The binder, an antibody Fv, covered a patch of helix, strand and connecting loops on a nuclear transport factor 2 family protein from Microbispora. The patch was largely nonpolar in the middle, with charged side chains around its rim. All structures here were computed, and every outcome came from a prediction model's rating of the interface, not from measurement.

Target: MTTRNTTTDNKSIVQRALTALVATGDVDALAPLLSDDFTHHRPDSTSKTKTEWLAAVRAALVPLAGMRVEILHVLADGDHVVMHSRRRLPGAGPGIAVVDIWRLDDGLIAEAWEIIEPAARAAANLTWWESADR

Starting Fv: VH: EVQLVESGGGLVQPGGSLRLSCEASEITLSDNGMNWVRQAPGKGLEWVSIIRRSGITNYADSVKGRFTISRDNSKNTMYLQMNSLRAEDTAVYYCARLNVLLGFDFWGQGTLVTVSS VL: QSVLTQPPSVSAAPGQKVTISCSGSSSNFGSGIVSWYQQLPGTAPKLLIYDFSKRPSGIPDRFSGSKSGTSATLGITGLQTGDEADYYCGTLDLGLNSWVFGGGTKLTVL

Predicted starting complex, target first:
């Protein structure tokens, strides 16, 4: 089969993965979309295997059952997809901004990186950029 | 083969309550995402509520706080408790299964709820 | 409120082809899924198409679906009088965490 539509196909795979998870609340809808060697990387330099990550997602689906997702951007270049979203629970404060980076291999999700910015704590990050002598 | 049979519709005054039932055969409700979808006379489809395999529920904003979805696994039956009914709740109520391929692939024949002001 | 827009009606003669469009009015049309439903007069809806273009078992291949940008299209070829029905597109609106349907398209076969 041709590889010419890989970036469009890759965006669709990532969007369907998120949609299936939200729609069903069931990690079994997500598992077939991941490669066997799938690895999820966290900002603290830790990682999870497919089995470990799916177990973590299954546990998270309980408190996140009513989560609303606003997808702001879906971008692709080569075998990588970047999804930028805002996520919130109704009645639970301002929520989070999320950037997910996914690498696909032969139509399956093979690697992921996730960056989360809690909106209620965004001001704490300003200490990286603001002068203390103001 | 698979059948979903709704019951419990009828005429009710605004502010009243009604409980709908959906009895399933040839599928196990607790293994599936089960839904209520309604259709006002002469209008389109409107999703109302889901109870997931896990038992976790969600509701359309238009009914949240007034409607409660539940199930009794021993009777293979799903319920919709409707309180504080309004004229705009008048509709045929269908129960429907959301399959793992993200389509509503089984539907009952519906039960009519009329809220007369 | 519907975030999905469909034409209110379409018509064509037996044996002809018709298409029905479904377009999102917001970014959440990009949830990556669209399904299509047929509702014959006096009956419950029936799933025709899921995931933009896939047919459930038992749906003839004269029913087809496609995606183009922010819209989806249901195609029906070889029209029969029994295809006279209302047709709905549906998607999961991730921003509402709710399923939404288009307003429906009445197909008349003349």
């Amino acid at each position: 089969m041709t590889t010419r539509n890989t970036t469009t196909d890759n965006k669709s795979i990532v969007q369907r993965a998120l949609t299936a998870l939200v729609a069903t609340g069931d990690v079994d809808a997500l598992a077939p979309l991941l490669s066997d060697d799938f690895t999820h990387h966290r900002p603290d330099s830790t990682s999870k295997t497919k089995t470990e990550w799916l177990a973590a997602v299954r546990a998270a689906l309980v408190p996140l059952a009513g989560m609303r997702v606003e997808i702001l951007h879906v971008l692709a270049d080569g075998d990588h997809v970047v999804m930028h979203s805002r996520r919130r629970l109704p009645g639970a404060g301002p929520g989070i901004a999320v950037v997910d980076i996914w690498r696909l291999d032969d139509g399956l999700i093979a690697e992921a990186w996730e960056i989360i910015e809690p909106a209620a704590r965004a001001a704490a990050n300003l200490t990286w950029w603001e002068s203390a002598d103001r | 083969e698979v059948q979903l049979v709704e019951s419990g519709g009828g005429l009710v005054q605004p502010g009243g309550s009604l409980r709908l039932s959906c009895e399933a055969s040839e599928i196990t409700l607790s293994d599936n995402g089960m839904n209520w979808v309604r259709q006002a006379p002469g209008k389109g489809l409107e999703w109302v509520s889901i109870i997931r395999r896990s038992g976790i529920t969600n509701y359309a904003d238009s009914v949240k706080g007034r409607f409660t979805i539940s199930r009794d696994n021993s009777k293979n039956t799903m319920y919709l408790q409707m309180n504080s009914l309004r004229a705009e709740d008048t509709a045929v109520y269908y129960c429907a299964r959301l399959n793992v391929l993200l389509g509503f692939d089984f539907w009952g024949q519906g039960t009519l709820v009329t809220v007369s002001s | 409120q519907s975030v999905l827009t469909q034409p209110p009606s379409v018509s064509a003669a037996p044996g002809q082809k018709v298409t029905i469009s479904c377009s999102g009015s917001s970014s959440n049309f990009g949830s990556g899924i669209v399904s299509w439903y047929q509702q014959l007069p006096g009956t419950a809806p029936k799933l025709l198409i899921y995931d933009f273009s896939k047919r459930p078992s038992g749906i003839p291949d004269r029913f087809s679906g496609s995606k183009s940008g922010t819209s989806a299209t249901l195609g029906i070829t070889g029209l029969q009088t029994g295809d006279e029905a209302d047709y709905y597109c549906g998607t999961l609106d991730l921003g509402l965490n709710s399923w939404v349907f288009g307003g429906g398209t009445k197909l008349t076969v003349l």

HC and LC mark the binder's heavy and light chains, and residues without either label belong to the target. Numbering runs sequentially along each chain rather than by an antibody scheme.

Round 1 tried LC Gly32Asp/Leu92Val/Leu94Tyr. LC Gly32 had grazed Thr19, while in CDR-L3, LC Leu92 lay against Thr19, Val22 and Ala23, and LC Leu94 against Val22, Val69 and Ile71. The combination was predicted to be very harmful. No reliable pose emerged, though reshaping both leucines may have spoiled their nonpolar fit.

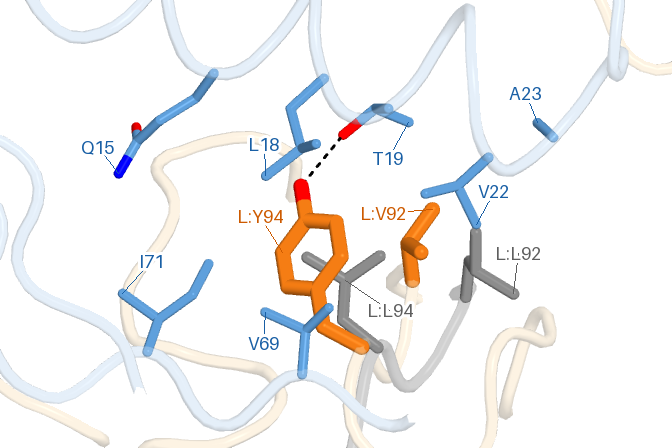
LC Leu94Tyr and Leu92Val near Thr19, Val22, Ala23, Val69 and Ile71, with old side chains gray, new ones orange and target residues blue. Throughout, dashed lines are the polar contacts of just the one model drawn; the text counts only contacts that most of the models share.

Round 2 combined HC Ile50Val/Leu98Arg with LC Gly30Ala. Both HC residues had brushed Ala23, and the LC Gly30 backbone hydrogen-bonded to Gln15. The calculation strongly disfavored this variant. It could not be placed confidently; an arginine's charge beside nonpolar Ala23 was one possible cause.

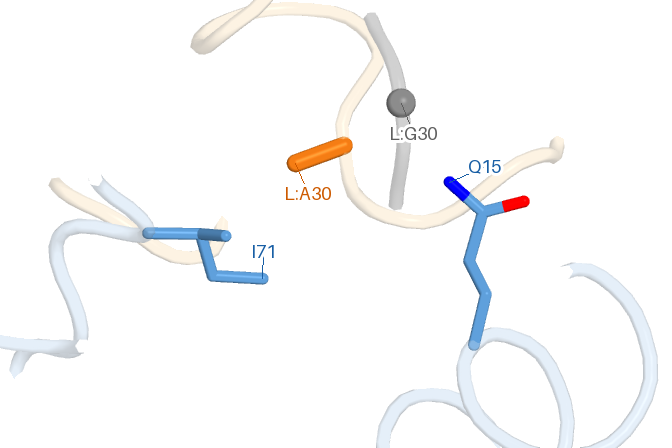
LC Gly30Ala with Gln15 and Ile71.

In round 3, HC Arg53Phe/Leu98Met replaced a CDR-H2 salt bridge to Asp26 and a faint CDR-H3 contact with Ala23. The result was a much poorer predicted binder. The pose was again uncertain, but phenylalanine cannot pair with a carboxylate, so the missing charge was a reasonable suspect.

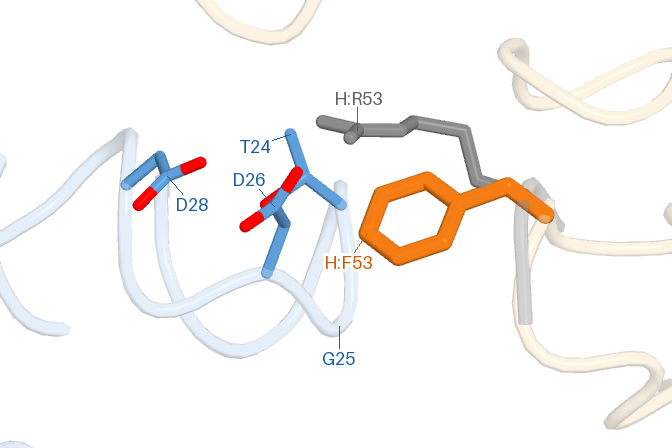
HC Arg53Phe, laid onto the earlier pose, near Thr24, Asp26 and Asp28.

Round 4 made LC Ser31Arg/Leu92Ile/Leu96Tyr. LC Ser31 had a backbone hydrogen bond to Thr19, LC Leu92 covered the helix, and LC Leu96 skimmed Arg68. By the score, this was far inferior. The arginine reached Gln15, Ile71 and the Leu72 backbone, the isoleucine kept only Ala23, and the tyrosine still skimmed Arg68. The new contacts apparently did not repay the loosened hold on Thr19 and Val22.

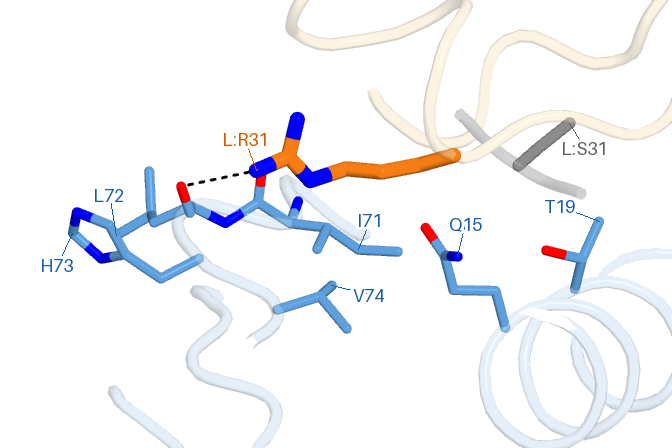
LC Ser31Arg among Gln15, Thr19, Ile71 and Leu72.

Round 5 paired HC Leu98Trp, at the edge of Ala23, with LC Ser31Lys, at the Thr19 hydrogen bond. These mutations were predicted to do considerable harm. The tryptophan packed on Ala23 and the lysine engaged Gln15, Ile71 and Val74, while HC Leu102 left Ala20. Like arginine, lysine gave up the Thr19 bond, suggesting that long side chains suited this spot badly.

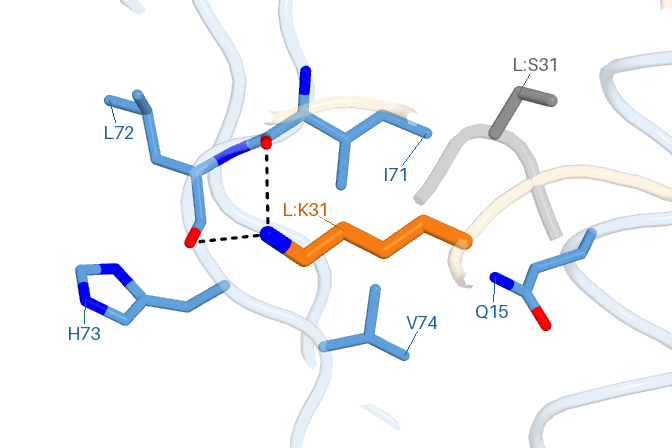
LC Ser31Lys near Gln15, Ile71 and Val74, with the old binder laid onto the new pose.

Round 6 brought LC Ile33Leu/Gly95Glu. LC Ile33 had rested on Thr19, and LC Gly95 bonded backbone to backbone with Val69. The pair was heavily disfavored by the calculation. Both interactions survived, but the glutamate pressed against Glu70, where like charges probably repelled.

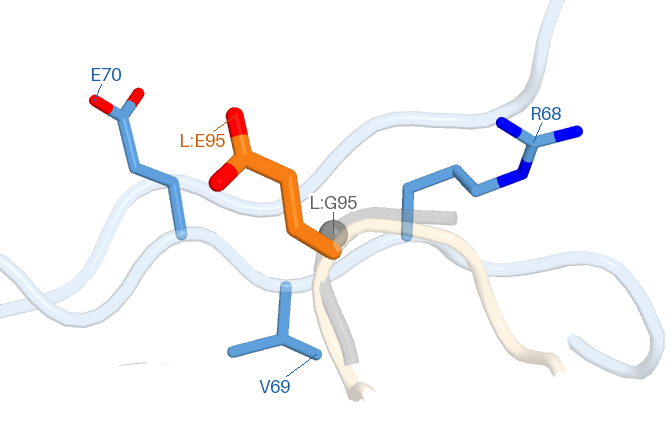
LC Gly95Glu beside Arg68, Val69 and Glu70.

Round 7 tested LC Gly30Asp/Leu92Phe, at the backbone bond to Gln15 and the leucine over Thr19, Val22 and Ala23. This gave a better predicted binder, which became the best design so far. Both positions kept their partners, and HC Arg53 added packing against Asp26. The aromatic ring may have covered the helix more fully, although neither mutation was tested alone.

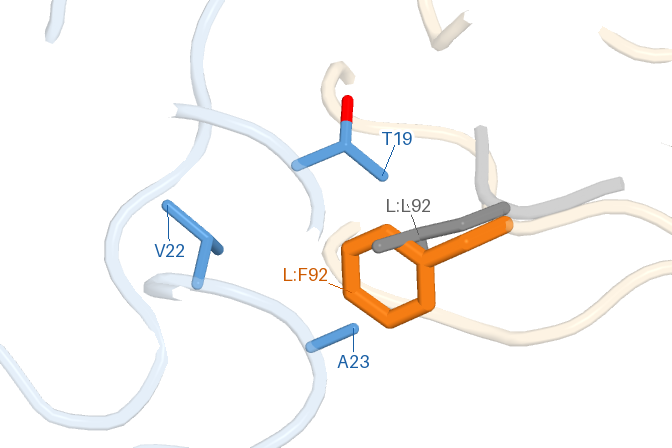
LC Leu92Phe over Thr19, Val22 and Ala23.

Round 8 added HC Gly33His/Val100Ile, at positions with no steady target contact. The changes were predicted to be harmless but no help, and were not kept. The histidine touched Thr24 and hydrogen-bonded to Asp26, the isoleucine met Asp28 and Ala29, and HC Arg53 lost its packing on Asp26. Extra contacts did not automatically improve the prediction.

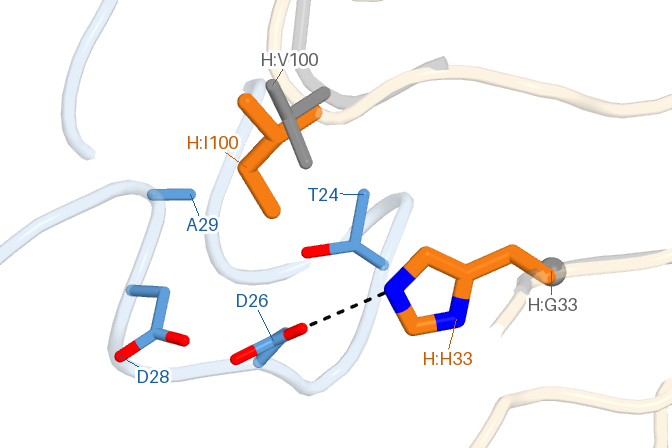
HC Val100Ile and Gly33His near Thr24, Asp26, Asp28 and Ala29.

Round 9 joined HC Ile56Phe with LC Asn97Gln. HC Ile56 had leaned on Val62 and Ala65; LC Asn97 lay against Gly66 and Met67, hydrogen-bonding to the latter's backbone. The variant was far inferior by the score. The phenylalanine shifted to Ala65 and Gly66, and the glutamine kept the Met67 bond and touched Arg68. However, the CDR-L3 backbone bonds to Val69 and the HC Asp61 salt bridge to Arg68 vanished, as though the extra bulk had pried the interface open.

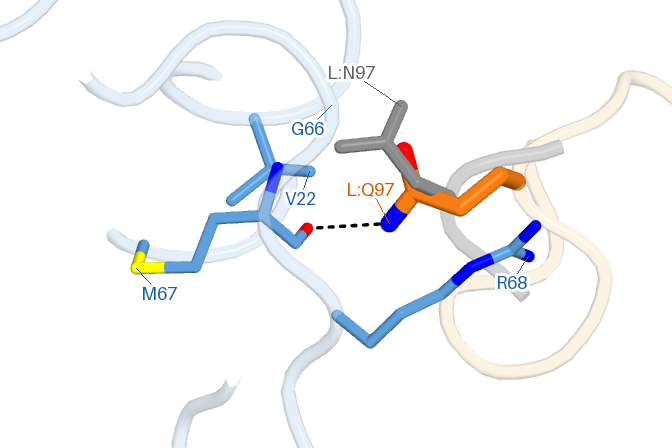
LC Asn97Gln near Gly66, Met67 and Arg68.

Round 10 made HC Ile56Leu with LC Phe92Val, changing the contact with Val62 and Ala65 and the ring on the helix. Predicted binding was much poorer. The leucine only grazed Leu61, Val62 and Ala65, and the valine missed Val22, so looser packing at either site could have been responsible.

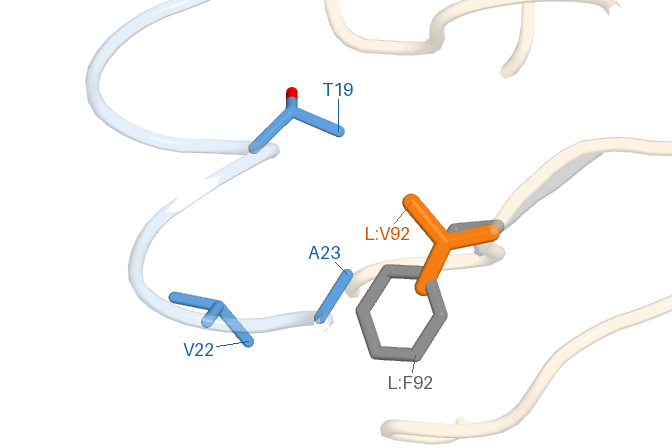
LC Phe92Val with Thr19, Val22 and Ala23.

Round 11 tried HC Arg52Ser/Leu98Val. HC Arg52 had packed on Thr24 and hydrogen-bonded to the Val22 and Thr24 backbones, while HC Leu98 brushed Ala23. The calculation had no real preference, and the best design so far stood. The serine touched Gly25, the valine grazed Thr24, and the CDR-L1 bonds to Gln15 and Thr19 disappeared. The contacts did not explain why these losses cost so little.

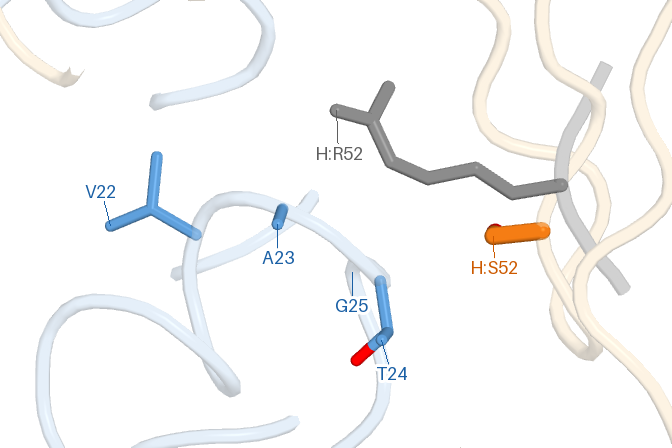
HC Arg52Ser near Val22, Thr24 and Gly25.

Round 12 combined HC Arg52Gln/Asn58Leu/Val100Ile. Besides that same arginine at Thr24, it replaced an asparagine barely reaching Gly66 and a valine with no steady partner. The set was predicted to be helpful and was carried forward. The glutamine stayed on Thr24, the leucine settled on Gly66 and the isoleucine reached Ala29, while LC Asp30 gained Ile71. Added nonpolar packing was a plausible reason, though HC Val100Ile had brought no gain with its round 8 partner.

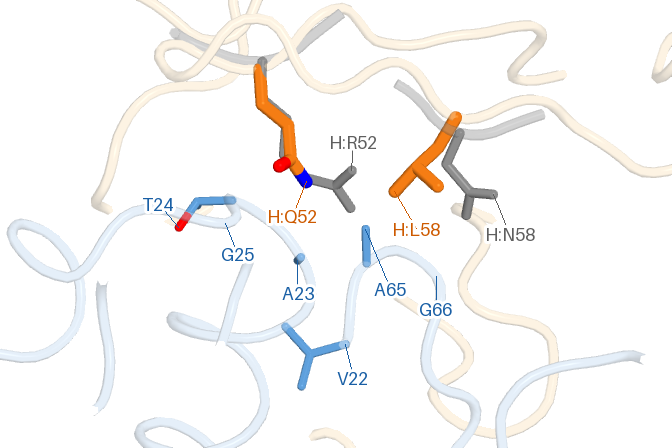
HC Arg52Gln and Asn58Leu near Thr24, Ala65 and Gly66.

In round 13, LC Phe92Leu/Gly95Gln altered the ring over Thr19, Val22 and Ala23 and the glycine bonded to Val69. The calculation disfavored this by a wide margin. The leucine held only Ala23, HC Leu102 left Thr19 and Ala20, and the glutamine kept the backbone bond but lay against Glu70. Weaker helix coverage may have hurt, as may a long side chain beside Glu70, even an uncharged one.

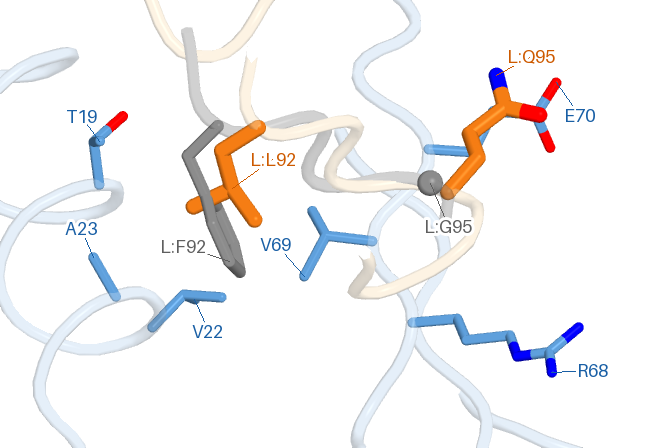
LC Phe92Leu and Gly95Gln with Thr19, Val22, Ala23, Val69 and Glu70.

Round 14 made LC Asp51Phe/Leu96Phe, replacing a CDR-L2 salt bridge to Arg16 and a glancing contact with Arg68. It came out about level by the score and was not adopted. LC Phe51 packed on Arg16, and LC Phe96 hardly reached Arg68. That salt bridge seemed replaceable, perhaps because an aromatic ring can also lie favorably against arginine.

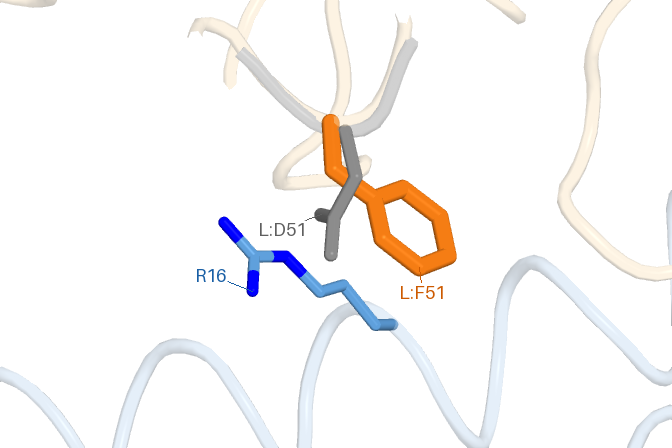
LC Asp51Phe beside Arg16.

Round 15 paired HC Ile50Leu, on the fringe of Ala23, with LC Asn97Ile, where the asparagine touched Gly66 and bonded to the Met67 backbone. This was a poorer predicted binder. The leucine still grazed Ala23, and the isoleucine packed along Gly66, Met67 and Arg68, but the Met67 hydrogen bond was gone and HC Leu58 lost Gly66. Nonpolar contact probably substituted poorly for the amide.

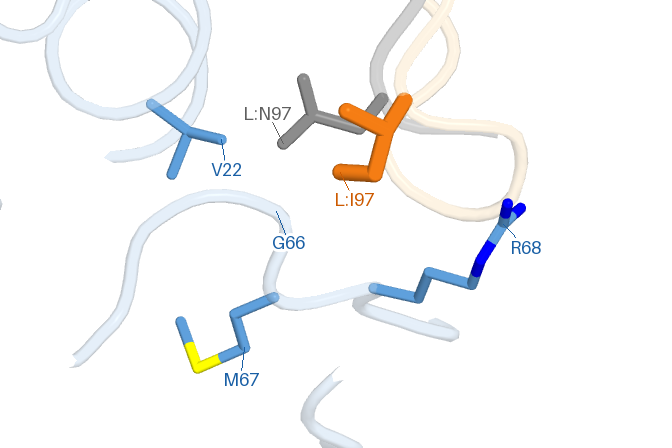
LC Asn97Ile along Gly66, Met67 and Arg68.

Round 16 tested HC Asn99Asp, which replaced a light touch on Thr24, with LC Gly95Ala at the Val69 backbone bond. The pair was predicted to be harmless, without a gain, and was left behind. The aspartate had no steady partner, the alanine preserved the bond, and LC Leu94 picked up Leu18. A methyl group apparently fitted without crowding Glu70.

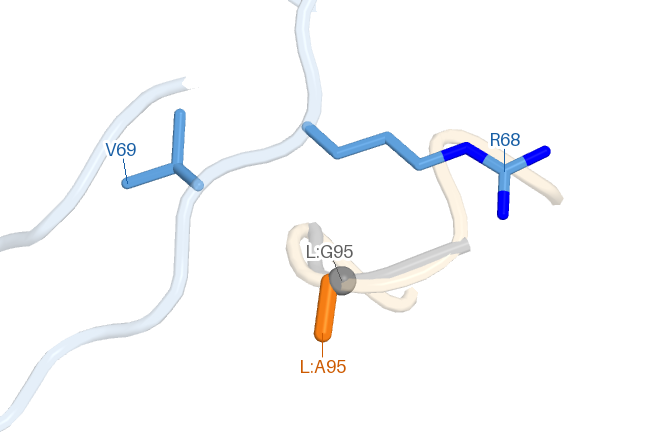
LC Gly95Ala beside Arg68 and Val69.

Round 17 combined HC Leu58Ala with LC Ile33Arg/Leu94Asn. HC Leu58 had covered Gly66, LC Ile33 touched Arg16, and LC Leu94 nestled among Val22, Val69 and Ile71. The variant was predicted to be a far poorer binder. With no dependable pose, any explanation was tentative, but it removed nonpolar side chains and could have set a positive charge against Arg16.

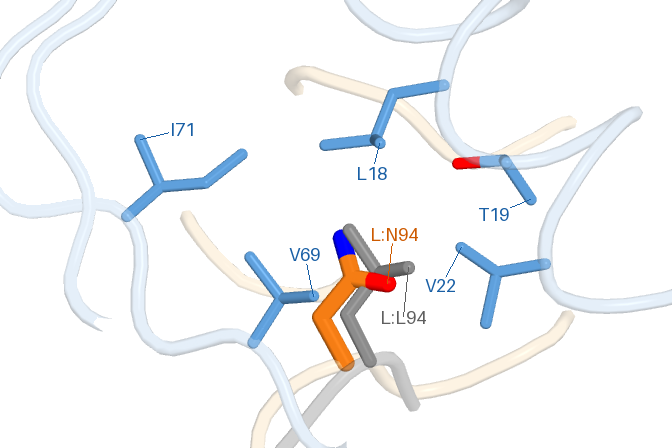
LC Leu94Asn, laid onto the earlier pose, near Val22, Val69 and Ile71.

The best design overall came from round 12 and carried HC Arg52Gln/Asn58Leu/Val100Ile and LC Gly30Asp/Leu92Phe. It was far superior to the start by the score, with a confidently modelled interface.

Final Fv: VH: EVQLVESGGGLVQPGGSLRLSCEASEITLSDNGMNWVRQAPGKGLEWVSIIQRSGITLYADSVKGRFTISRDNSKNTMYLQMNSLRAEDTAVYYCARLNILLGFDFWGQGTLVTVSS VL: QSVLTQPPSVSAAPGQKVTISCSGSSSNFDSGIVSWYQQLPGTAPKLLIYDFSKRPSGIPDRFSGSKSGTSATLGITGLQTGDEADYYCGTFDLGLNSWVFGGGTKLTVL

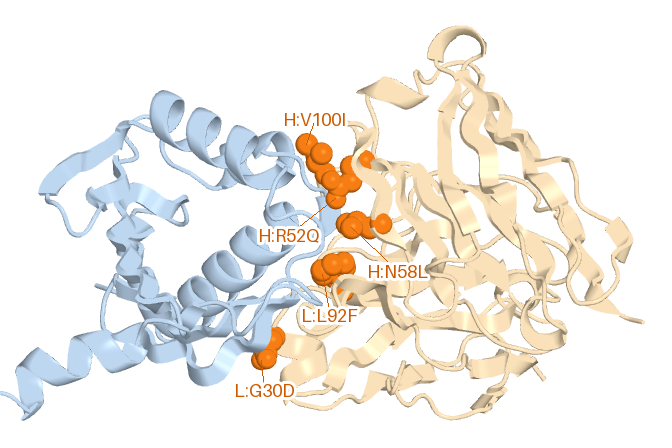
The final complex, with the target pale blue, the binder pale orange and side chains that differ from the start as orange spheres.

For this target, the predictions favored a nonpolar core: phenylalanine at LC 92 over Thr19, Val22 and Ala23, leucine at LC 94 among Val22, Val69 and Ile71, and HC Leu102 on the helix. Around it they favored HC Ile56, Leu58 and Ile100 for packing, with HC Gln52 on Thr24. The preferred polar anchors were the CDR-L3 backbone against Val69, LC Asn97 against the Met67 backbone, HC Arg53 with Asp26 and Asp28, and HC Asp61 with Arg68.

Because mutations always came in groups, preferences at single positions remained inferences. The calculations argued for keeping LC 31 and LC 95 small, and against shrinking LC 92, replacing LC Leu94, enlarging HC 98, or putting like charges beside Glu70 or Arg16.